Scientist: How does a nanobody grip a site that mixes greasy side chains with charged and polar ones, across helices, strands and loops? The target is a nonstructural protein from unclassified Microviridae, possibly just one domain of it.

Target sequence: MLSKLFGIYDSKVGAWLQPFYSQSVGSAERAIERLVADPEHNFCQYASDFTLFELGSFDDATGLHSMLSTPHSLGLFVNYKRRNLEETAVSRVSG

Starting nanobody: EVQLVESGGGLVQAGGSLRLSCAASGFTVSNNYMTWYRQAPGKEREWVAAIYSNGKTGYADSVKGRFTISRDNSKNTVYLQMNSLKPEDTAVYYCNVFLPLSVDDMRFYWGQGTQVTVSS

Colleague: It has to cover nonpolar surface without stranding polar groups away from water. The structures and binding changes here are all predictions, not measurements. Numbering runs sequentially along each chain, not by an antibody scheme.

At the start, the binder's CDR3 lies against target L17, F20, L35 and F43. CDR1 and CDR2 cover the stretch from target D10 to L17, and the framework meets target H41, N42, Q45 and Y46.

Scientist: The first trial mutates the binder with K56->F in CDR2 and F98->Y in CDR3. Does it lose affinity?

Colleague: Yes, a large loss is predicted. K56 hydrogen-bonds to the backbone of target G14, which a phenylalanine side chain cannot do, and F98 nestles among target L17, L35 and F43. The variant has no reliable placement, so its contacts can't tell us which mutation matters.

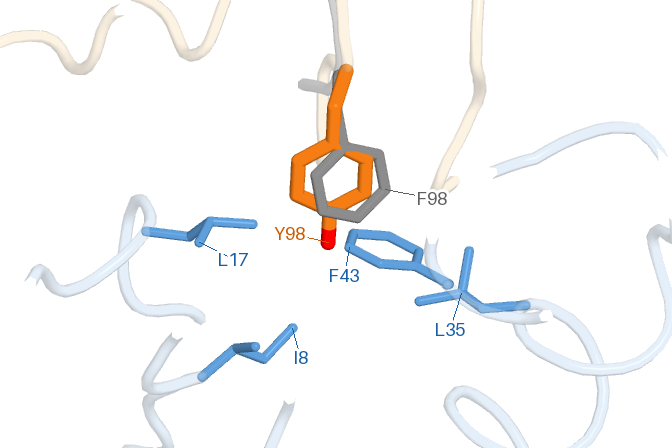
Binder F98->Y beside target I8, L17, L35 and F43, with the old side chain gray, the new one orange and target residues blue. These views use one predicted model apiece and draw its polar contacts as dashes; a bond that most other predictions lack is treated as absent in the text.

Scientist: Could F98->Y with S102->F, both in CDR3, weaken the interaction?

Colleague: Yes, it likely weakens it greatly. Position 102 has no lasting contact either way. Y98 reaches target I8 but leaves L35, and binder M106 loses target A31. The added hydroxyl may suit these greasy surroundings poorly.

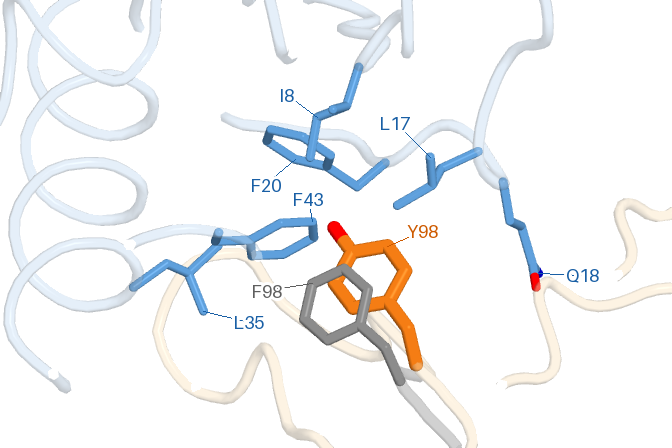
Binder F98->Y with target I8, L17, Q18, F20, L35 and F43.

Scientist: How does Y52->L with Y59->R, in CDR2, stack up against the running best?

Colleague: Behind it, as modelled. Y52 hydrogen-bonds to target D10 and covers V13, A15 and L17. Leucine keeps V13 and A15 and adds W16, but gives up D10 and L17. R59 loses tyrosine's faint contact with target K12. Either mutation could be responsible.

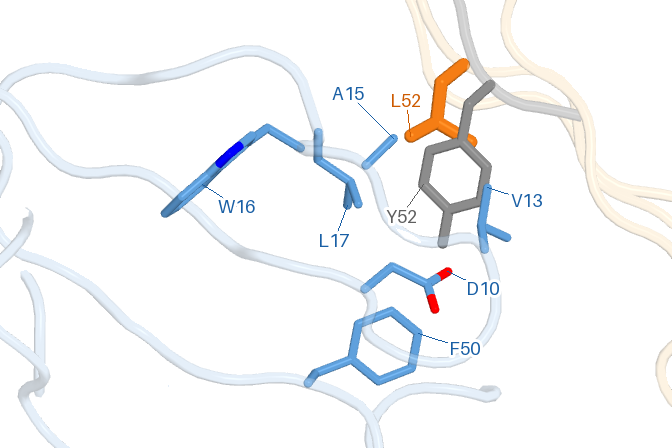
Binder Y52->L with target D10, V13, A15, W16, L17 and F50.

Scientist: Is Y52->H with N96->R in CDR3 likely to be harmful?

Colleague: Yes, harm is predicted. Yet histidine keeps tyrosine's partners, including the bond to target D10, and R96 adds a hydrogen bond to target H41. The contacts don't explain the loss.

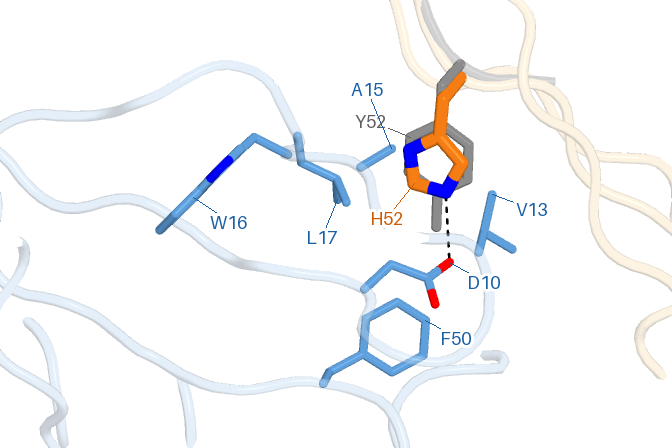
Binder Y52->H with target D10, V13, A15, W16, L17 and F50.

Scientist: Any binding benefit from P100->Y with F108->Y, in CDR3?

Colleague: None, it's a predicted liability. Proline only grazes the target, whereas Y100 rests against target F20 and bonds to the backbone of Y21. Y108 keeps target H41 and F43 and bonds to the backbone of L35. Binder V103 loses target F20, though, and the new hydrogen bonds may not repay the cost of shedding water.

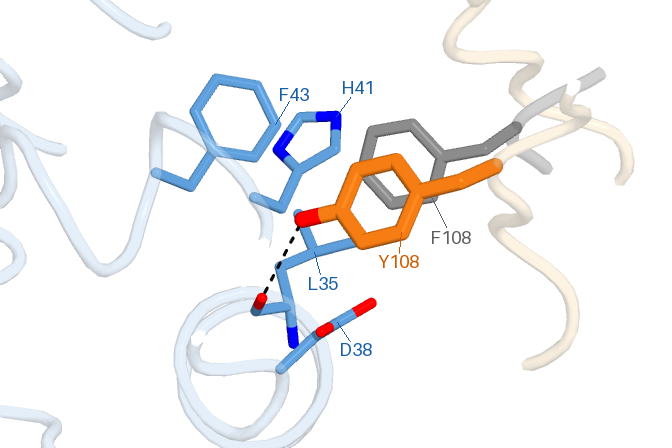
Binder F108->Y with target L35, D38, H41 and F43.

Scientist: Does F98->Y alone lose affinity?

Colleague: Yes, the computed loss is large. Again the ring trades target L35 for I8, and binder M106 leaves target A31. This mutation is enough to do the damage, probably because its hydroxyl enters a nonpolar pocket without a hydrogen-bond partner.

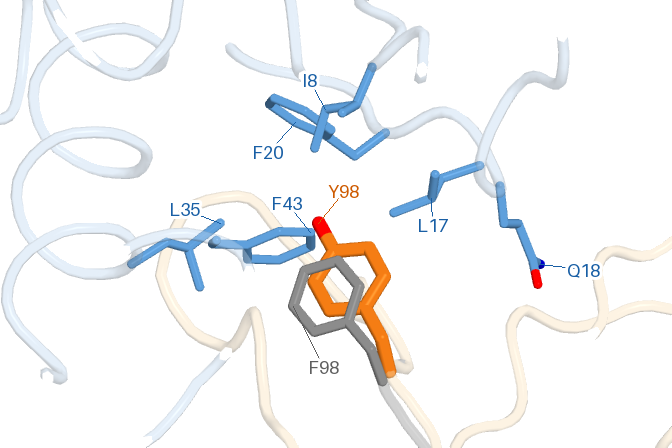
Binder F98->Y with target I8, L17, Q18, F20, L35 and F43.

Scientist: Could Y52->R with F108->T weaken the interaction?

Colleague: Yes, it is expected to. R52 forms a salt bridge with target D10 but leaves A15, while T108 keeps target H41 and loses F43. A surface salt bridge competes with water, so it may offer little compensation.

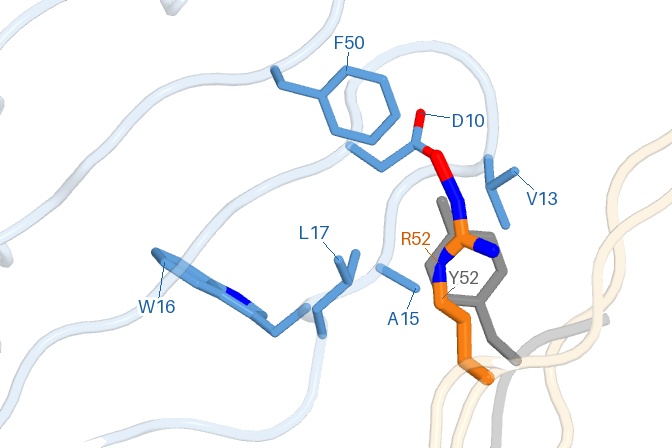
Binder Y52->R with target D10, V13, A15, W16, L17 and F50.

Scientist: Where does G58->N in CDR2 with P100->T stand against the running best?

Colleague: Behind it in the prediction. N58 sits closer against target V13, and T100 meets target F20 and bonds to the backbone of P19. But binder V103 loses its backbone bond to target R34, and binder M106 leaves target L35. Loosening CDR3 from that helix may outweigh the gains.

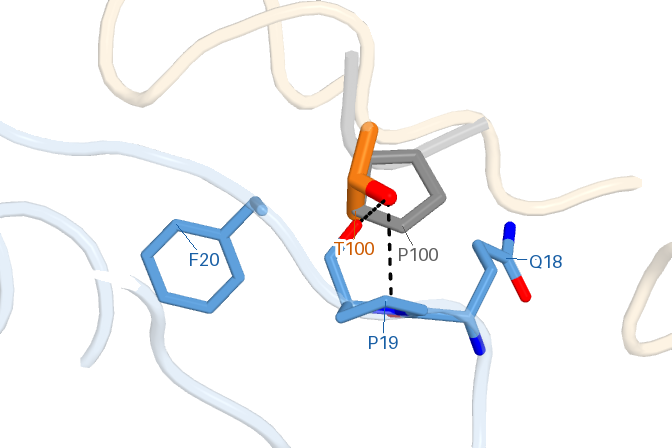
Binder P100->T with target Q18, P19 and F20.

Scientist: Is L99->M, in CDR3, likely to be harmful?

Colleague: No, it is predicted to help, and it becomes the running best. Neither side chain has a persistent target contact. Binder N31 gains a backbone hydrogen bond to target Q18, while binder M106 loses target A31. The effect may be indirect, through the loop's shape.

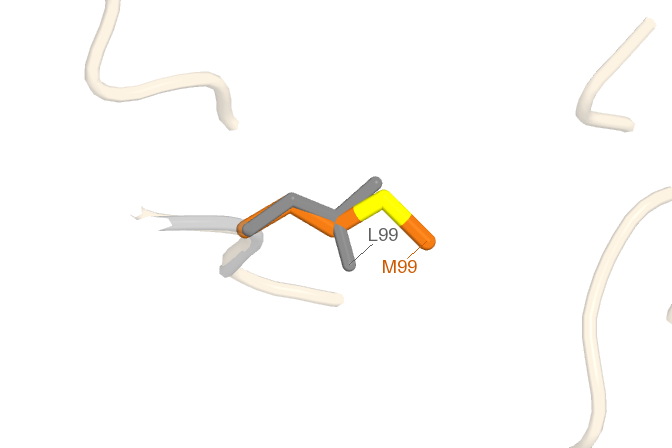
Binder L99->M, with no target residue close enough to draw.

Scientist: On that design, any benefit from Y59->L with F108->Q?

Colleague: None, the modelled penalty is large. Position 59 stays off the target. F108 spans target L35, H41 and F43, whereas glutamine keeps only H41, with a hydrogen bond. Binder W110 also loses that histidine. A polar amide may be a poor cover for this patch.

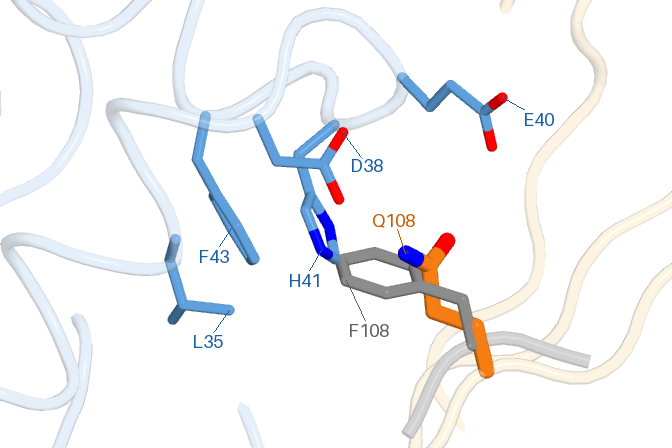
Binder F108->Q with target L35, D38, E40, H41 and F43.

Scientist: Does the Y52->K, P100->Y variant lose affinity?

Colleague: Yes, heavily, by prediction. In the running best, Y52 bonds to target D10 and covers V13 through its neighbors A15, W16 and L17, and P100 touches target F20. No dependable arrangement emerges for the variant, so the cause stays open.

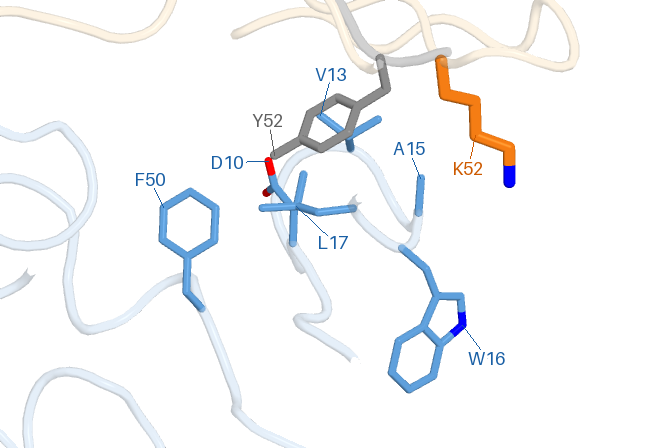
Binder Y52->K with target D10, V13, A15, W16, L17 and F50.

Scientist: Could Y52->R with K56->R weaken the interaction?

Colleague: Yes, a sharp weakening is expected. This time R52 makes no salt bridge and keeps only target V13 and A15, while binder Y33 bonds to target D10. R56 loses lysine's bond to the backbone of target G14. Neighboring arginines may crowd or repel each other.

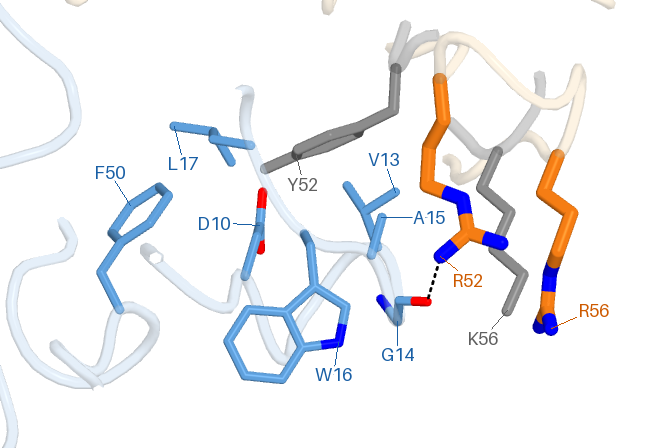
Binder Y52->R and K56->R with target D10, V13, G14, A15, W16, L17 and F50.

Scientist: How does Y52->A with F108->V compare with the running best?

Colleague: Ahead of it, as computed, so both are carried forward. A52 merely brushes target V13 and A15, and V108 keeps only target H41. The nanobody shifts, and binder Y33 trades its hydrogen bond to target N42 for one to D10, also meeting V13. Smaller side chains may allow a better overall seating, though neither can be credited alone.

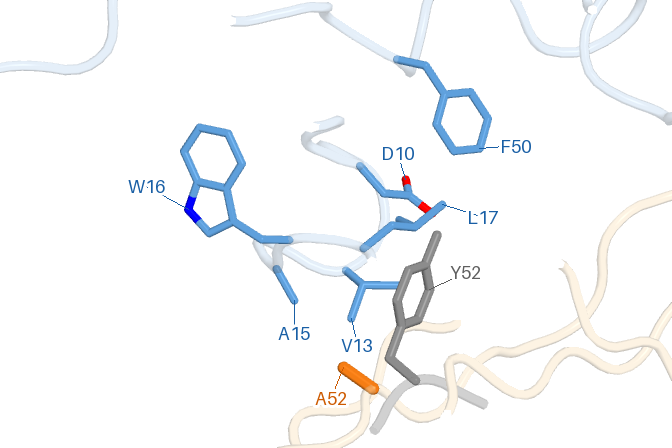
Binder Y52->A with target D10, V13, A15, W16, L17 and F50.

Scientist: From there, is T57->I in CDR2 with F98->T likely to be harmful?

Colleague: Yes, likely very harmful. Position 57 just skims target V13 either way. F98 now touches target L17, L35, H41 and F43, and threonine loses L35 and H41. It is probably too small and polar to fill the pocket.

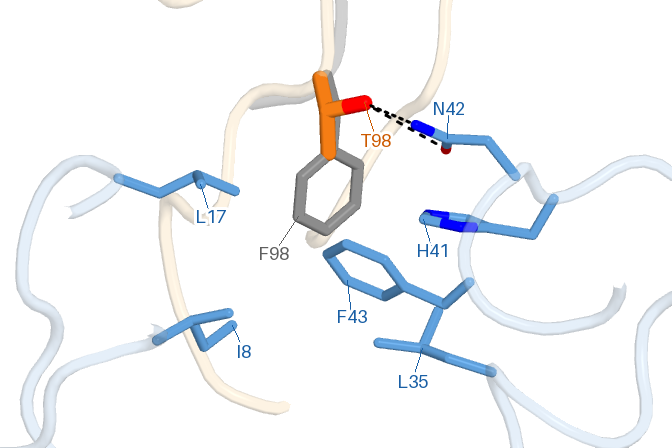
Binder F98->T with target I8, L17, L35, H41, N42 and F43.

Scientist: Any benefit from Y33->L in CDR1 with F98->Y?

Colleague: None, it's a severe predicted liability. L33 stays against target D10, V13 and L17 but cannot hydrogen-bond to D10. Y98 loses target L35 and H41, and binder W110 loses its bond to the backbone of target E40. Given its effect alone, F98->Y is the likelier cause.

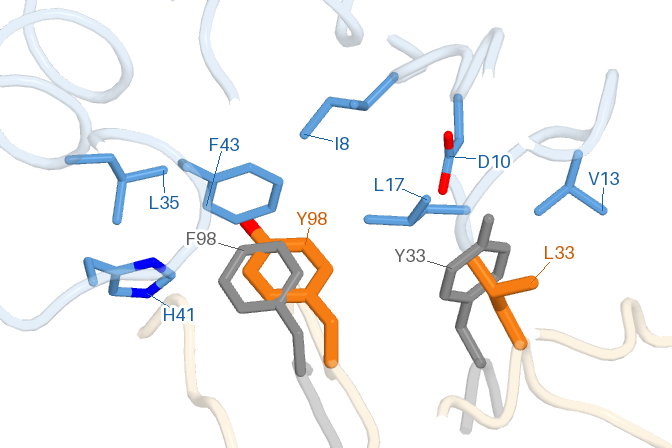
Binder F98->Y and Y33->L with target I8, D10, V13, L17, L35, H41 and F43.

Scientist: Does K56->R with V108->F lose affinity?

Colleague: Yes, a loss is predicted. The restored phenylalanine regains target L35 and F43, and R56 keeps the bond to target G14. But both R56 and binder Y33 leave target V13, and binder W47 loses its backbone bond to target Y46. The ring may not suit the shifted seating, though arginine could share the blame.

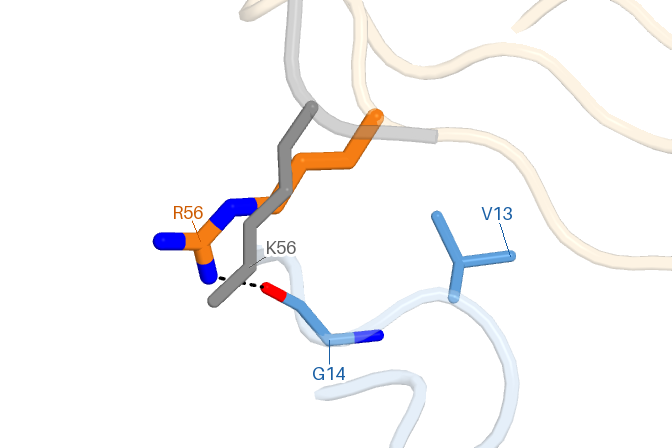
Binder K56->R with target V13 and G14.

Scientist: Could M106->F with V108->L, in CDR3, weaken the interaction?

Colleague: Yes, it likely does. F106 keeps methionine's partners, target F20 and L35, and adds A31 and I32. L108 still meets target H41, but binder W110 loses its bond to target E40. The extra bulk may push that edge out of position.

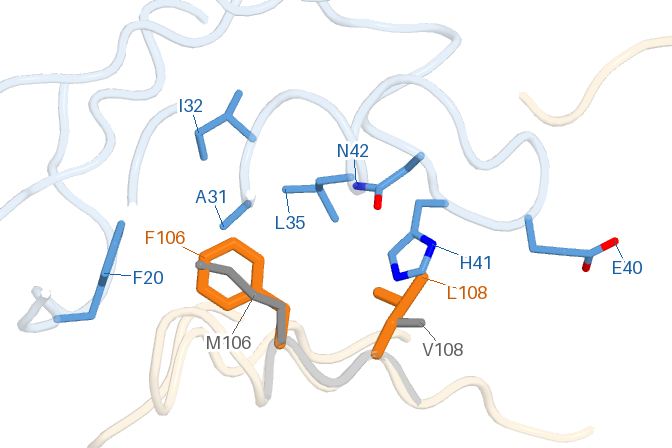
Binder M106->F and V108->L with target F20, A31, I32, L35, E40, H41 and N42.

Scientist: How does Y33->G with P100->I stack up?

Colleague: Ahead in the prediction, making it the running best. Glycine gives up tyrosine's contacts with target D10, V13 and L17, including the hydrogen bond. Position 100 moves from target Q18 to F20, a natural partner for nonpolar isoleucine. That may drive the gain, but the mutations aren't separated.

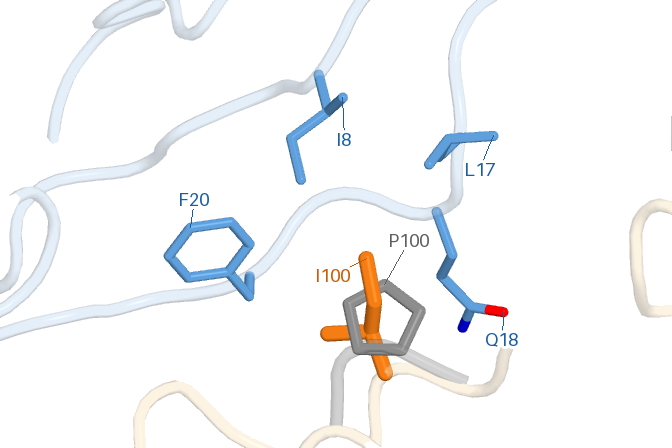
Binder P100->I with target I8, L17, Q18 and F20.

Scientist: Is F98->Y with V108->S likely to be harmful there?

Colleague: Yes, great harm is predicted. Y98 loses target L17 and L35. Valine rests against target E40 and H41, while serine only grazes H41 and N42. Binder V103 and W110 lose their hydrogen bonds to target R34 and E40. Both mutations add hydroxyls where nonpolar contact seems preferred.

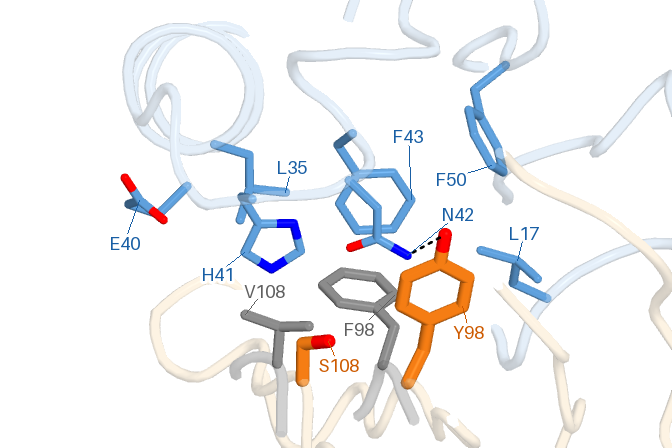
Binder F98->Y and V108->S with target L17, L35, E40, H41, N42, F43 and F50.

Scientist: Which design is best overall?

Colleague: The one carrying Y33->G, Y52->A, L99->M, P100->I and F108->V. Its predicted binding is far better than the start's, and its modelled interface is confident.

Final nanobody: EVQLVESGGGLVQAGGSLRLSCAASGFTVSNNGMTWYRQAPGKEREWVAAIASNGKTGYADSVKGRFTISRDNSKNTVYLQMNSLKPEDTAVYYCNVFMILSVDDMRVYWGQGTQVTVSS

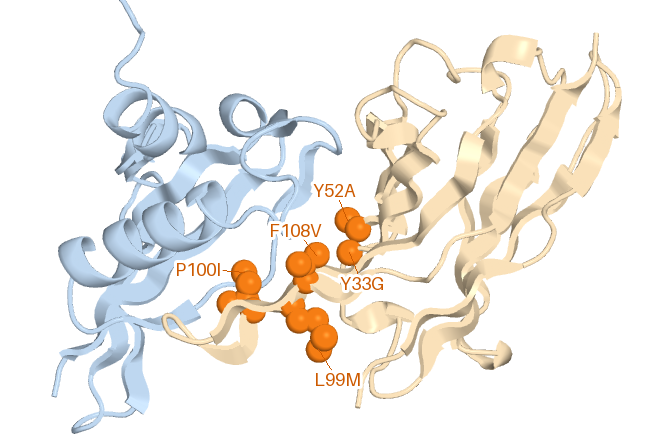
The final complex, with the target pale blue, the binder pale orange and side chains that differ from the start as orange spheres.

Scientist: So what does this target want from a binder?

Colleague: The predictions favor a nonpolar CDR3 core, with F98 among target L17, L35, H41 and F43. Binder I100, V103 and M106 gather around target F20, and a compact V108 meets target E40 and H41. Methionine is favored at binder 99, apparently indirectly.

Polar contacts border that core. Binder K56 and W110 bond to the backbones of target G14 and E40, and binder D104 forms a salt bridge with target R34. The framework's Y37, R45 and W47 hold target N42, Q45 and Y46.

Small residues at binder 33 and 52 are favored, although each comes with a partner mutation. Above all, the predictions argue against tyrosine at 98. Less certainly, since these appear only in pairs, they disfavor threonine at 98, polar residues at 108, positive charge at 52 and extra bulk at 106 and 108.